The starting design is a 63-residue helical minibinder that rests its second and third helices against the target, a TIGR00725 family protein.

Target: MRKVIVSIIGPSQPSKEVAETAYQVGKLVGARGWVLLSGGRTGVAEWASRGAKESGGLTVGVLPEATPESANPYIDIAIPSGMHEARNFIVVNAADAVIAIGTSFGTISEMAMALRIGKFMVGLHIPKPFILPVREVDSPEEAVSIVAEYLEGRKR

Starting design: MSLAEKKEKYKKLVKETPKEQLEDVFITLIIKLGFQVDDDDDEEEAMEIYREIIEIAEKKLKQ

Predicted starting complex, target first:
């Protein structure tokens, strides 16, 4: 049976608040036994990966480079794509659900990819104005609970 | 084409796009801009373009 993959997207240089949110989301994802997938580098990816590992979860990173050396220390499985920023499509497309935490242009671009593909997505810490039709939630617990509800409904 | 040149092209495109197609066009432009971002300077310029086209789009949606 295939494991559930939840992709975490967010800035490489988050504020303290965004980083703490990423860590808490990561802990909750790991605690549910879902695989946490990210771009495998710094910032939100690193904080979420750390949280997931602390909860016993499996972490995967899809790196822009052709080698795995840039993976943050909390990545269990590093996939060196060699695709540079185009690898973000893999991060989004592999997901059963996407949780976006904060924004940078890279993150906004990944959100657009998720919408184009039709991936289920929730967002935390989305600054205004924001025109993309992303479901916004107010806490890590709400984000993970909504994803769990979505995944449960999908089985039916 | 440079990001500066794409900025004017994308602003024109958003201005000319009918309201009912605007979301789809906007999503496409954001994805294309993402492929142009190599470093922090590109990141800042892409965010500037994003803010400008979103402002144009918001005005159209309100009218």
């Amino acid at each position: 049976m295939r494991k559930v993959i939840v992709s975490i997207i967010g800035p490489s240089q988050p504020s303290k608040e965004v980083a703490e949110t990423a860590y808490q989301v990561g802990k909750l994802v790991g605690a549910r036994g879902w695989v946490l997938l990210s771009g495998g580098r710094t910032g939100v990816a690193e904080w979420a990966s750390r949280g997931a590992k602390e909860s016993g979860g499996l972490t995967v990173g899809v790196l822009p480079e052709a080698t795995p050396e840039s993976a943050n220390p909390y990545i269990d499985i590093a996939i060196p794509s060699g695709m540079h920023e185009a690898r973000n499509f893999i991060v989004v497309n592999a997901a059963d659900a996407v949780i976006a935490i904060g924004t940078s242009f890279g993150t906004i671009s990944e959100m657009a990819m998720a919408l184009r593909i039709g991936k289920f997505m929730v967002g935390l810490h989305i600054p205004k104005p924001f025109i993309l039709p992303v479901r916004e939630v107010d806490s890590p617990e709400e984000a993970v609970s909504i994803v769990a509800e979505y995944l449960e409904g999908r089985k039916r | 084409m440079s990001l500066a040149e794409k900025k004017e092209k994308y602003k024109k495109l958003v201005k000319e796009t009918p309201k009912e197609q605007l979301e789809d066009v906007f999503i496409t432009l954001i994805i294309k801009l993402g492929f142009q971002v190599d470093d922090d300077d590109d990141e800042e310029e892409a965010m500037e373009i994003y803010r400008e086209i979103i402002e144009i789009a918001e005005k159209k949606l309100k009218q």

On the binder's second helix, I27, I30 and I31 cover target A112 and its neighbours, while D24 and T28 make polar contacts with target R116. Binder L33, V37, E43, A46, M47 and Y50 gather around target F105, and the far end of the third helix lies beside target I131. All structures and effects on binding here are a model's predictions, not measurements.

## Variant 1: position 46

Changing A to Q at position 46 sends computed binding sharply down. The alanine sits against target F105, and with glutamine the model cannot place the binder reliably. A longer, polar side chain probably fits poorly beside that ring.

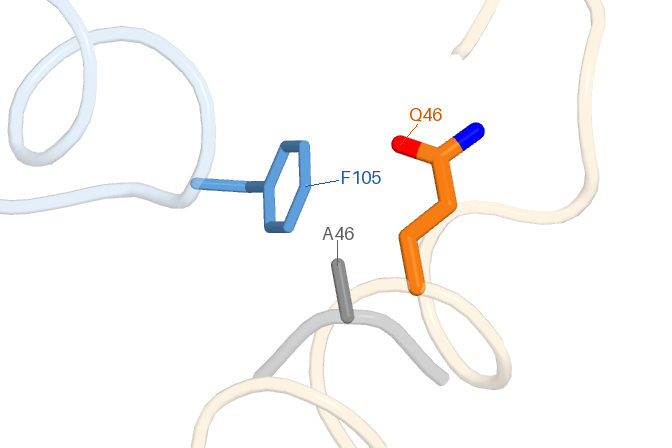
A to Q at position 46 beside target F105, with the old side chain gray, the new one orange and target residues blue. The close-ups each come from a single predicted structure, whose polar contacts are dashed; the text counts only contacts that most of the models share.

## Variant 2: positions 28, 35, 43 and 50

This variant changes T to D at position 28, F to M at 35, E to W at 43 and Y to M at 50. Predicted binding is much weaker, with no dependable pose. The original residues hydrogen-bond to target R116 and the F105 backbone and cover nonpolar surface, so any of the changes could be responsible.

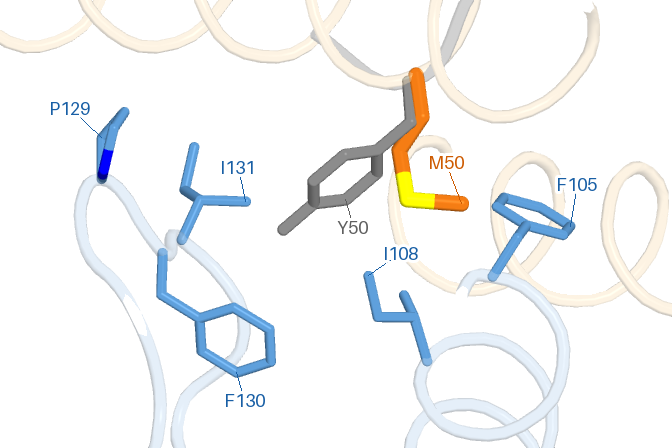
Y to M at position 50, laid onto the earlier pose, with target F105, I108 and I131.

## Variant 3: positions 7, 40 and 57

With K to R at position 7, D to E at 40 and A to Y at 57, computed binding goes up. Binder position 7 has no steady target contact. The longer E40 gains a hydrogen bond to target Q13, and Y57 lies against target I131, which alanine only grazed. Either could explain the gain. All three changes carry forward into the running best.

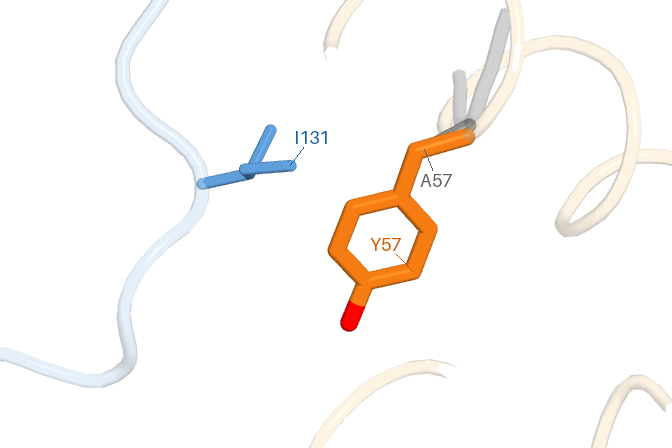
A to Y at position 57, with target I131.

## Variant 4: positions 27, 34 and 43

The changes are I to Q at position 27, G to R at 34 and E to Q at 43, and the predicted effect is strongly negative. The binder's placement becomes uncertain. Its I27 covered target A112, L115 and R116, G34 skimmed target F105 and S109, and E43 bonded to the target backbone. Lost nonpolar contact, crowding and lost charge are all plausible causes.

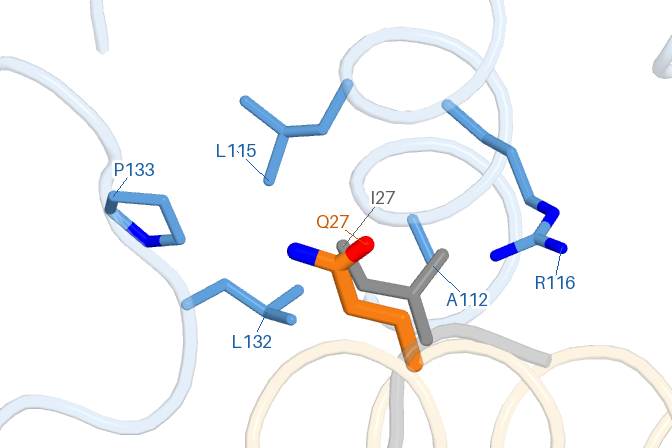
I to Q at position 27, with target A112, L115 and R116.

## Variant 5: position 50

Y to F at position 50 makes predicted binding stronger. The ring keeps target F105 and I108 and now also meets I131, while binder I30 gains a backbone hydrogen bond to target S109. These nonpolar surroundings seem to suit a ring without a hydroxyl. F50 joins the running best.

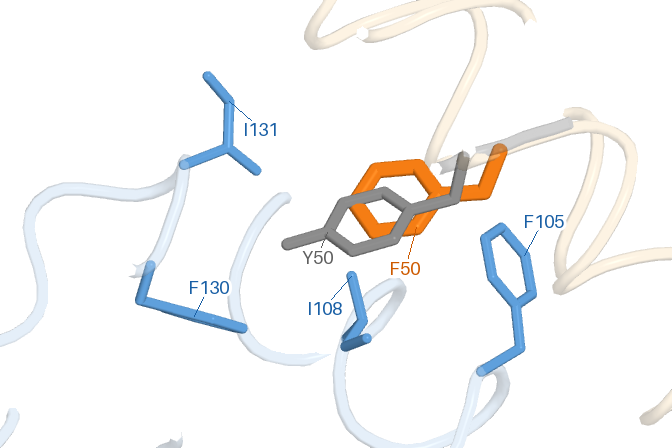
Y to F at position 50, with target F105, I108 and I131.

## Variant 6: positions 38 and 43

After D to E at position 38 and E to D at 43, computed binding goes up. Binder D38 sat near the like-charged target E85, whereas E38 has no steady contact. The shorter D43 still touches target S104 and F105 and bonds to the backbone of F105 and G106. Binder E40 also gains a hydrogen bond to target S12. Less repulsion or a better-seated loop may contribute, and both changes are kept.

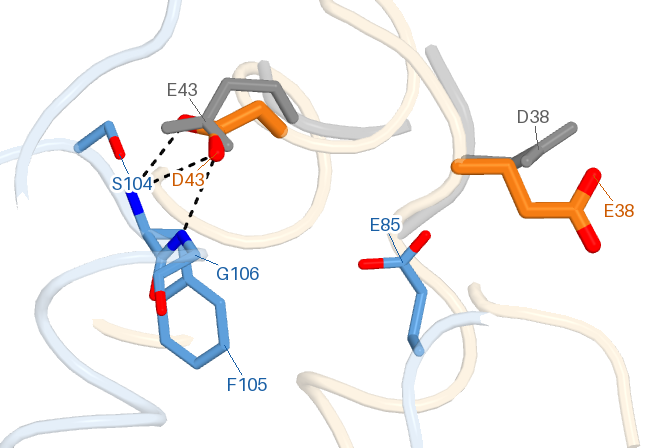
E to D at position 43 and D to E at 38, with target E85, S104, F105 and G106.

## Variant 7: position 46

The predicted effect of A to K at position 46 is strongly negative. Lysine loses alanine's contact with target F105, and binder I30 and L33 lose that ring too. Extra bulk here appears to disturb the surrounding cluster.

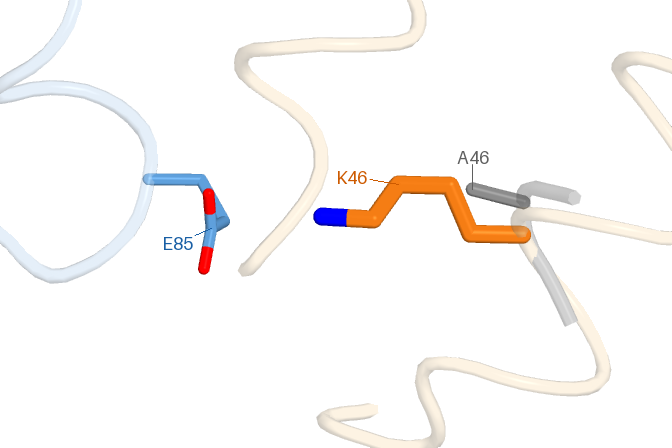
A to K at position 46, the old binder laid onto the new pose, with target E85.

## Variant 8: position 40

E to A at position 40 leaves predicted binding much weaker. Alanine gives up the contacts with target S12 and Q13 and only brushes F105. Binder D43 also loses its hydrogen bond to the target F105 backbone, suggesting that the glutamate steadies this end of the helix.

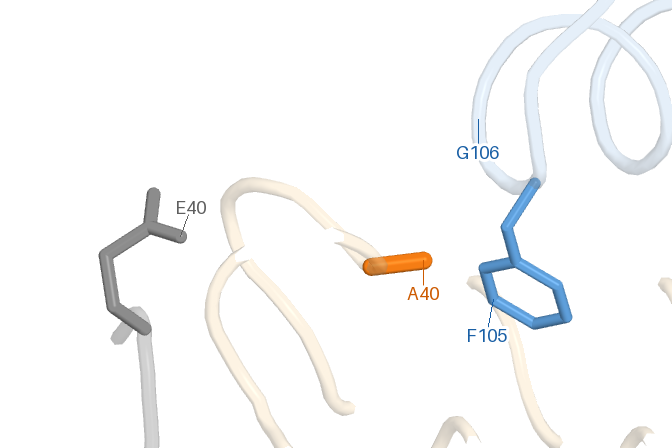
E to A at position 40, the old binder laid onto the new pose, with target F105 and G106.

## Variant 9: positions 29, 39 and 54

With L to G at position 29, D to S at 39 and I to Q at 54, computed binding goes down. Binder Q54 adds hydrogen bonds to the backbone of target P129 and I131, though binder F50 loses I131. Positions 29 and 39 make no steady target contact, so contacts do not settle the cause. Glycine may destabilize the binder's second helix.

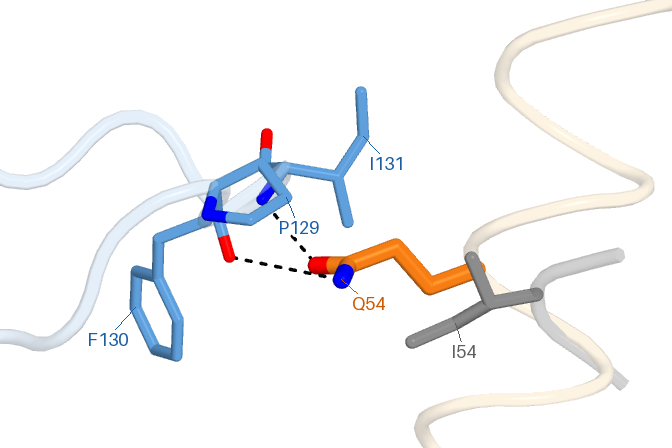
I to Q at position 54, with target P129, F130 and I131.

## Variant 10: position 40

Changing E to P at position 40 has a large negative predicted effect. Proline meets target F105 in place of S12 and Q13, the pose shifts, and binder I30 and L33 lose F105. Like alanine, proline lacks the long polar arm that probably anchors this position.

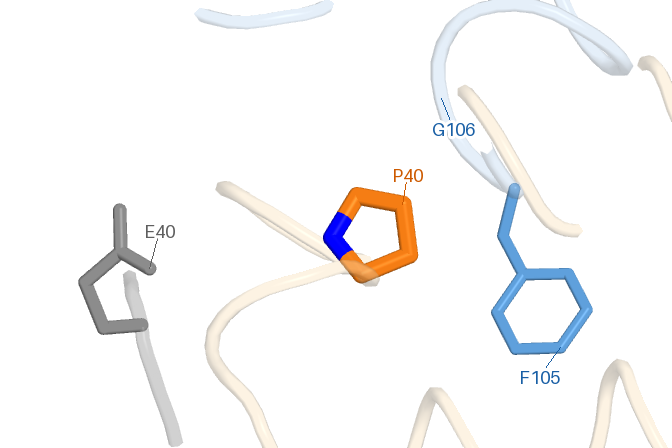
E to P at position 40, the old binder laid onto the new pose, with target F105 and G106.

## Variant 11: positions 37, 40 and 58

Here the changes are V to D at position 37, E to L at 40 and E to M at 58. Computed binding goes far down. Binder M58 keeps target I131, but D37 and L40 make no steady contact. Leucine cannot replace the hydrogen bond to target S12, and aspartate may be repelled by target E85, which the valine grazed.

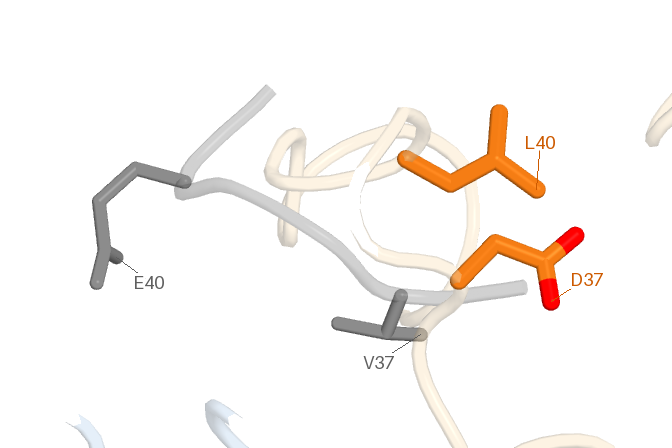
E to L at position 40 and V to D at 37, the old binder laid onto the new pose.

## Variant 12: position 46

Predicted binding is much weaker with A to I at position 46. The pose shifts, and binder positions 30, 33 and 46 all lose target F105. Since nonpolar isoleucine fares poorly alongside glutamine and lysine, size is the likely problem.

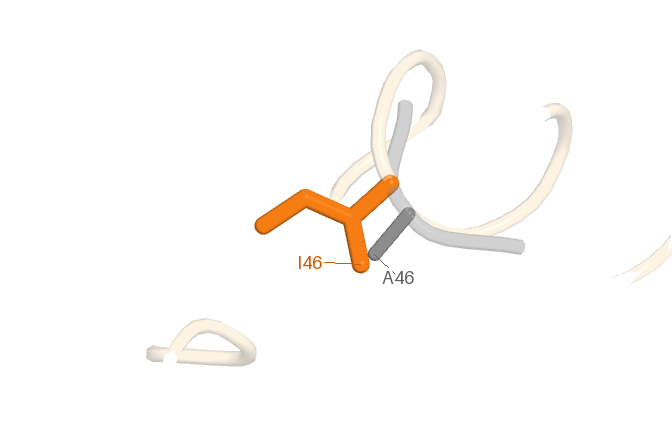
A to I at position 46, the old binder laid onto the new pose.

## Variant 13: positions 35, 40 and 47

F to V at position 35, E to Q at 40 and M to V at 47 together bring computed binding steeply down. No trustworthy pose emerges. Binder F35 reached target A86 and F89, and M47 reached target S104, F105 and I108. Valine may be too short for either job, and position 40 loses its charge as well.

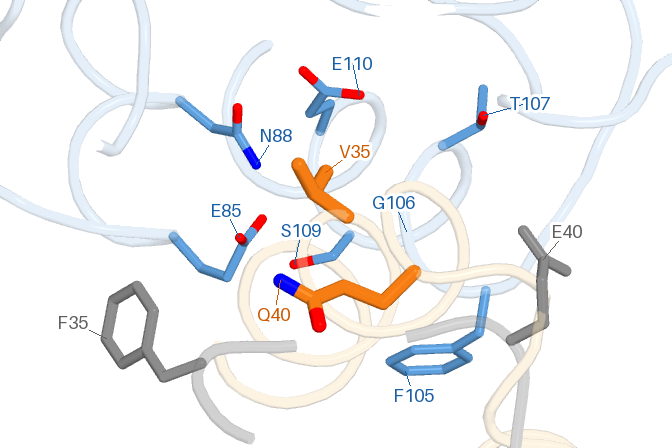
F to V at position 35 and E to Q at 40, laid onto the earlier pose, with target residues including E85, N88 and F105.

## Variant 14: positions 28, 46 and 58

For T to Y at position 28, A to L at 46 and E to F at 58, the predicted effect is strongly negative. The model cannot settle on a placement. The old residues touched target R116, F105 and I131, respectively. Leucine at 46 fits the pattern of crowding, although the other changes may share the blame.

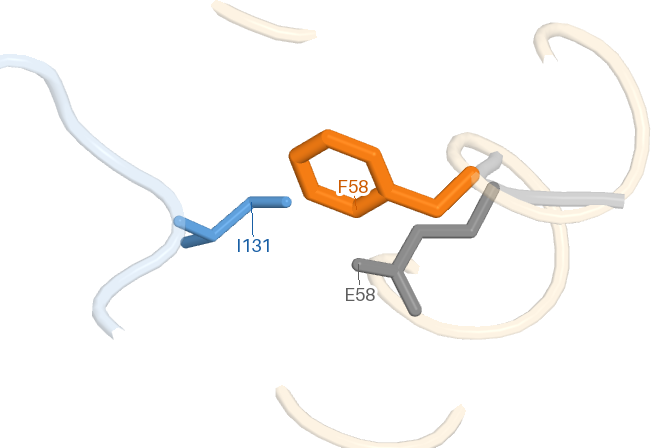
E to F at position 58, laid onto the earlier pose, with target I131.

## Variant 15: positions 26 and 30

With F to Q at position 26 and I to V at 30, predicted binding is far weaker. Binder Q26 still touches target I131, and V30 keeps target F105, I108 and A112 but no longer rests against S109. The contacts change little for such a drop, but both changes remove nonpolar bulk, which may loosen the fit.

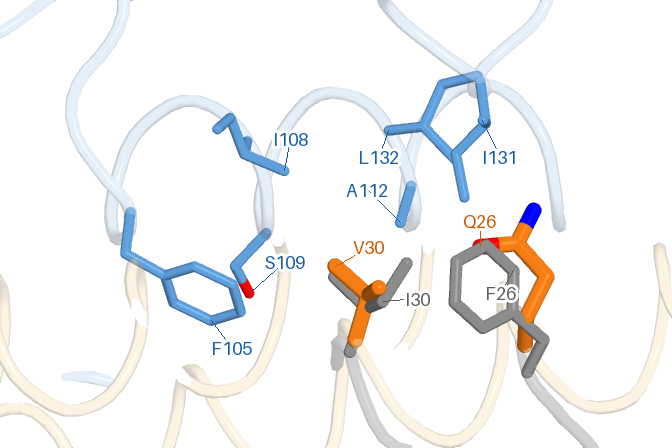
I to V at position 30 and F to Q at 26, with target residues including S109, A112 and I131.

## Variant 16: position 31

Changing I to S at position 31 drives computed binding sharply down and leaves the pose uncertain. Isoleucine fills the space among target F89, A112, M113 and R116. Small, polar serine presumably leaves that largely nonpolar patch uncovered.

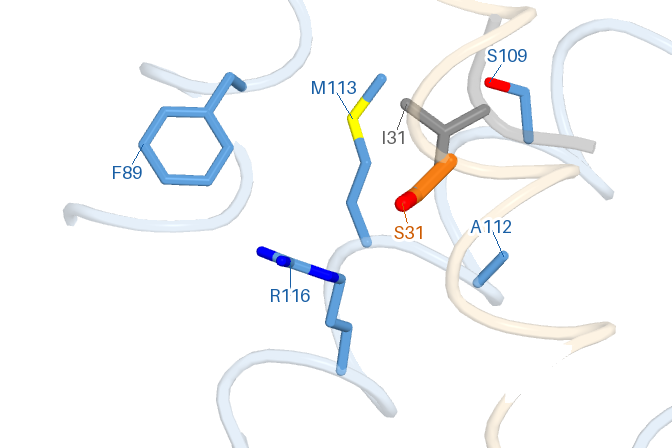
I to S at position 31, with target F89, A112, M113 and R116.

## Variant 17: positions 40 and 50

E to D at position 40 and F to Y at 50 have a large negative predicted effect. Both restore starting residues. The shorter binder D40 bonds to target Q13 instead of S12, and Y50 loses target I131. This agrees with variant 5, though the two changes cannot be weighed separately.

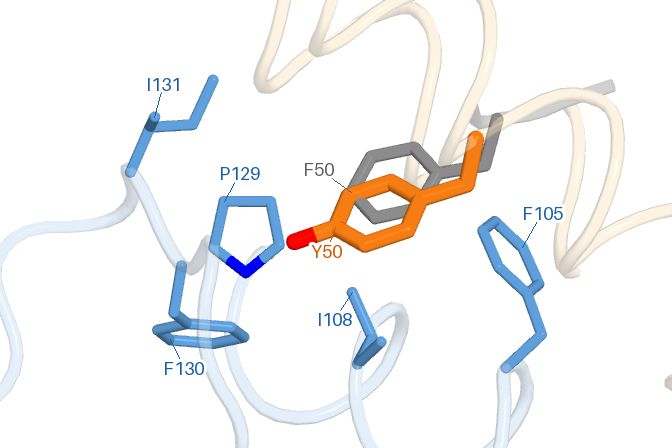
F to Y at position 50, with target F105, I108 and I131.

## Variant 18: positions 14, 36, 41 and 54

This variant changes V to L at position 14, Q to S at 36, D to E at 41 and I to Q at 54. Predicted binding is stronger, and all four are kept. Only binder position 54 steadily touches the target, meeting I131 before and after, so the contacts do not explain the gain. Q54 also appears in variant 9, where computed binding falls, so it earns no credit on its own.

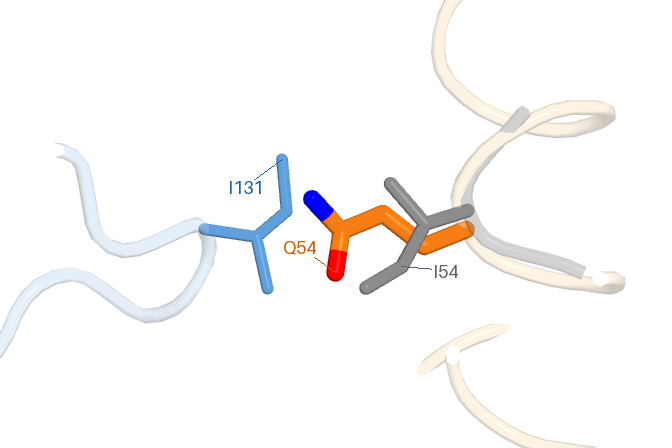
I to Q at position 54, with target I131.

## Variant 19: positions 24, 35, 43 and 46

With D to Q at position 24, F to Y at 35, D to E at 43 and A to R at 46, computed binding goes far down. Binder Q24 loses the salt bridge to target R116, Y35 loses target F89 and M113, and E43 loses target S104 and the backbone bond to G106. Binder R46 still touches target F105. The losses probably add up.

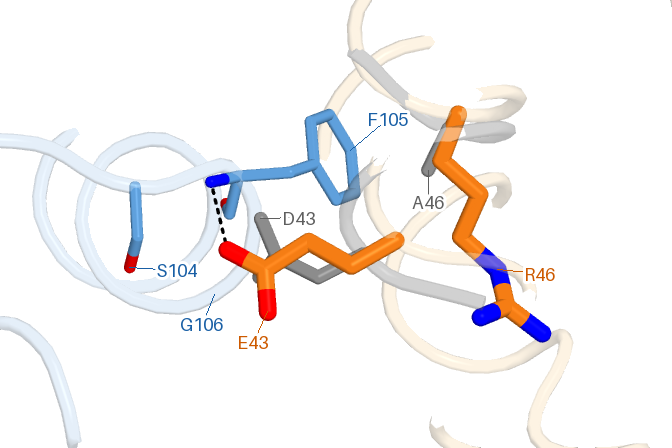
D to E at position 43 and A to R at 46, with target S104, F105 and G106.

## The design and its target

The overall best is variant 18, which also carries the changes from variants 3, 5 and 6. Its interface is modelled with confidence, and its predicted binding is much stronger than the starting design's.

Final design: MSLAEKREKYKKLLKETPKEQLEDVFITLIIKLGFSVEDEEDDEEAMEIFREIQEIYEKKLKQ

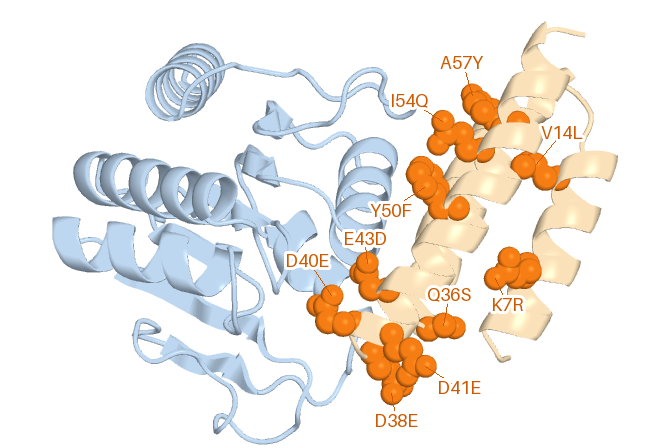
The final complex, with the target pale blue, the binder pale orange and side chains that differ from the start as orange spheres.

The predictions favor a nonpolar centre. Binder I27, I30, I31 and F35 cover the target's helical surface around F89, A112 and M113, with the clearest evidence for isoleucine at 31. Around target F105, they favor binder L33, V37 and M47, a small alanine at 46, and phenylalanine over tyrosine at 50. Binder F26, F50, Q54, Y57 and E58 flank target I131.

At the edges, the predictions favor well-placed polar groups on the binder: a long, acidic E40 for target S12 and Q13, a short D43 for the backbone of target F105 and G106, and D24 and T28 for target R116. Of these, only position 40 is tested alone. They argue against enlarging binder position 46, giving up the glutamate at 40, shrinking the central nonpolar side chains or making them polar, and, more tentatively, placing an acid close to target E85.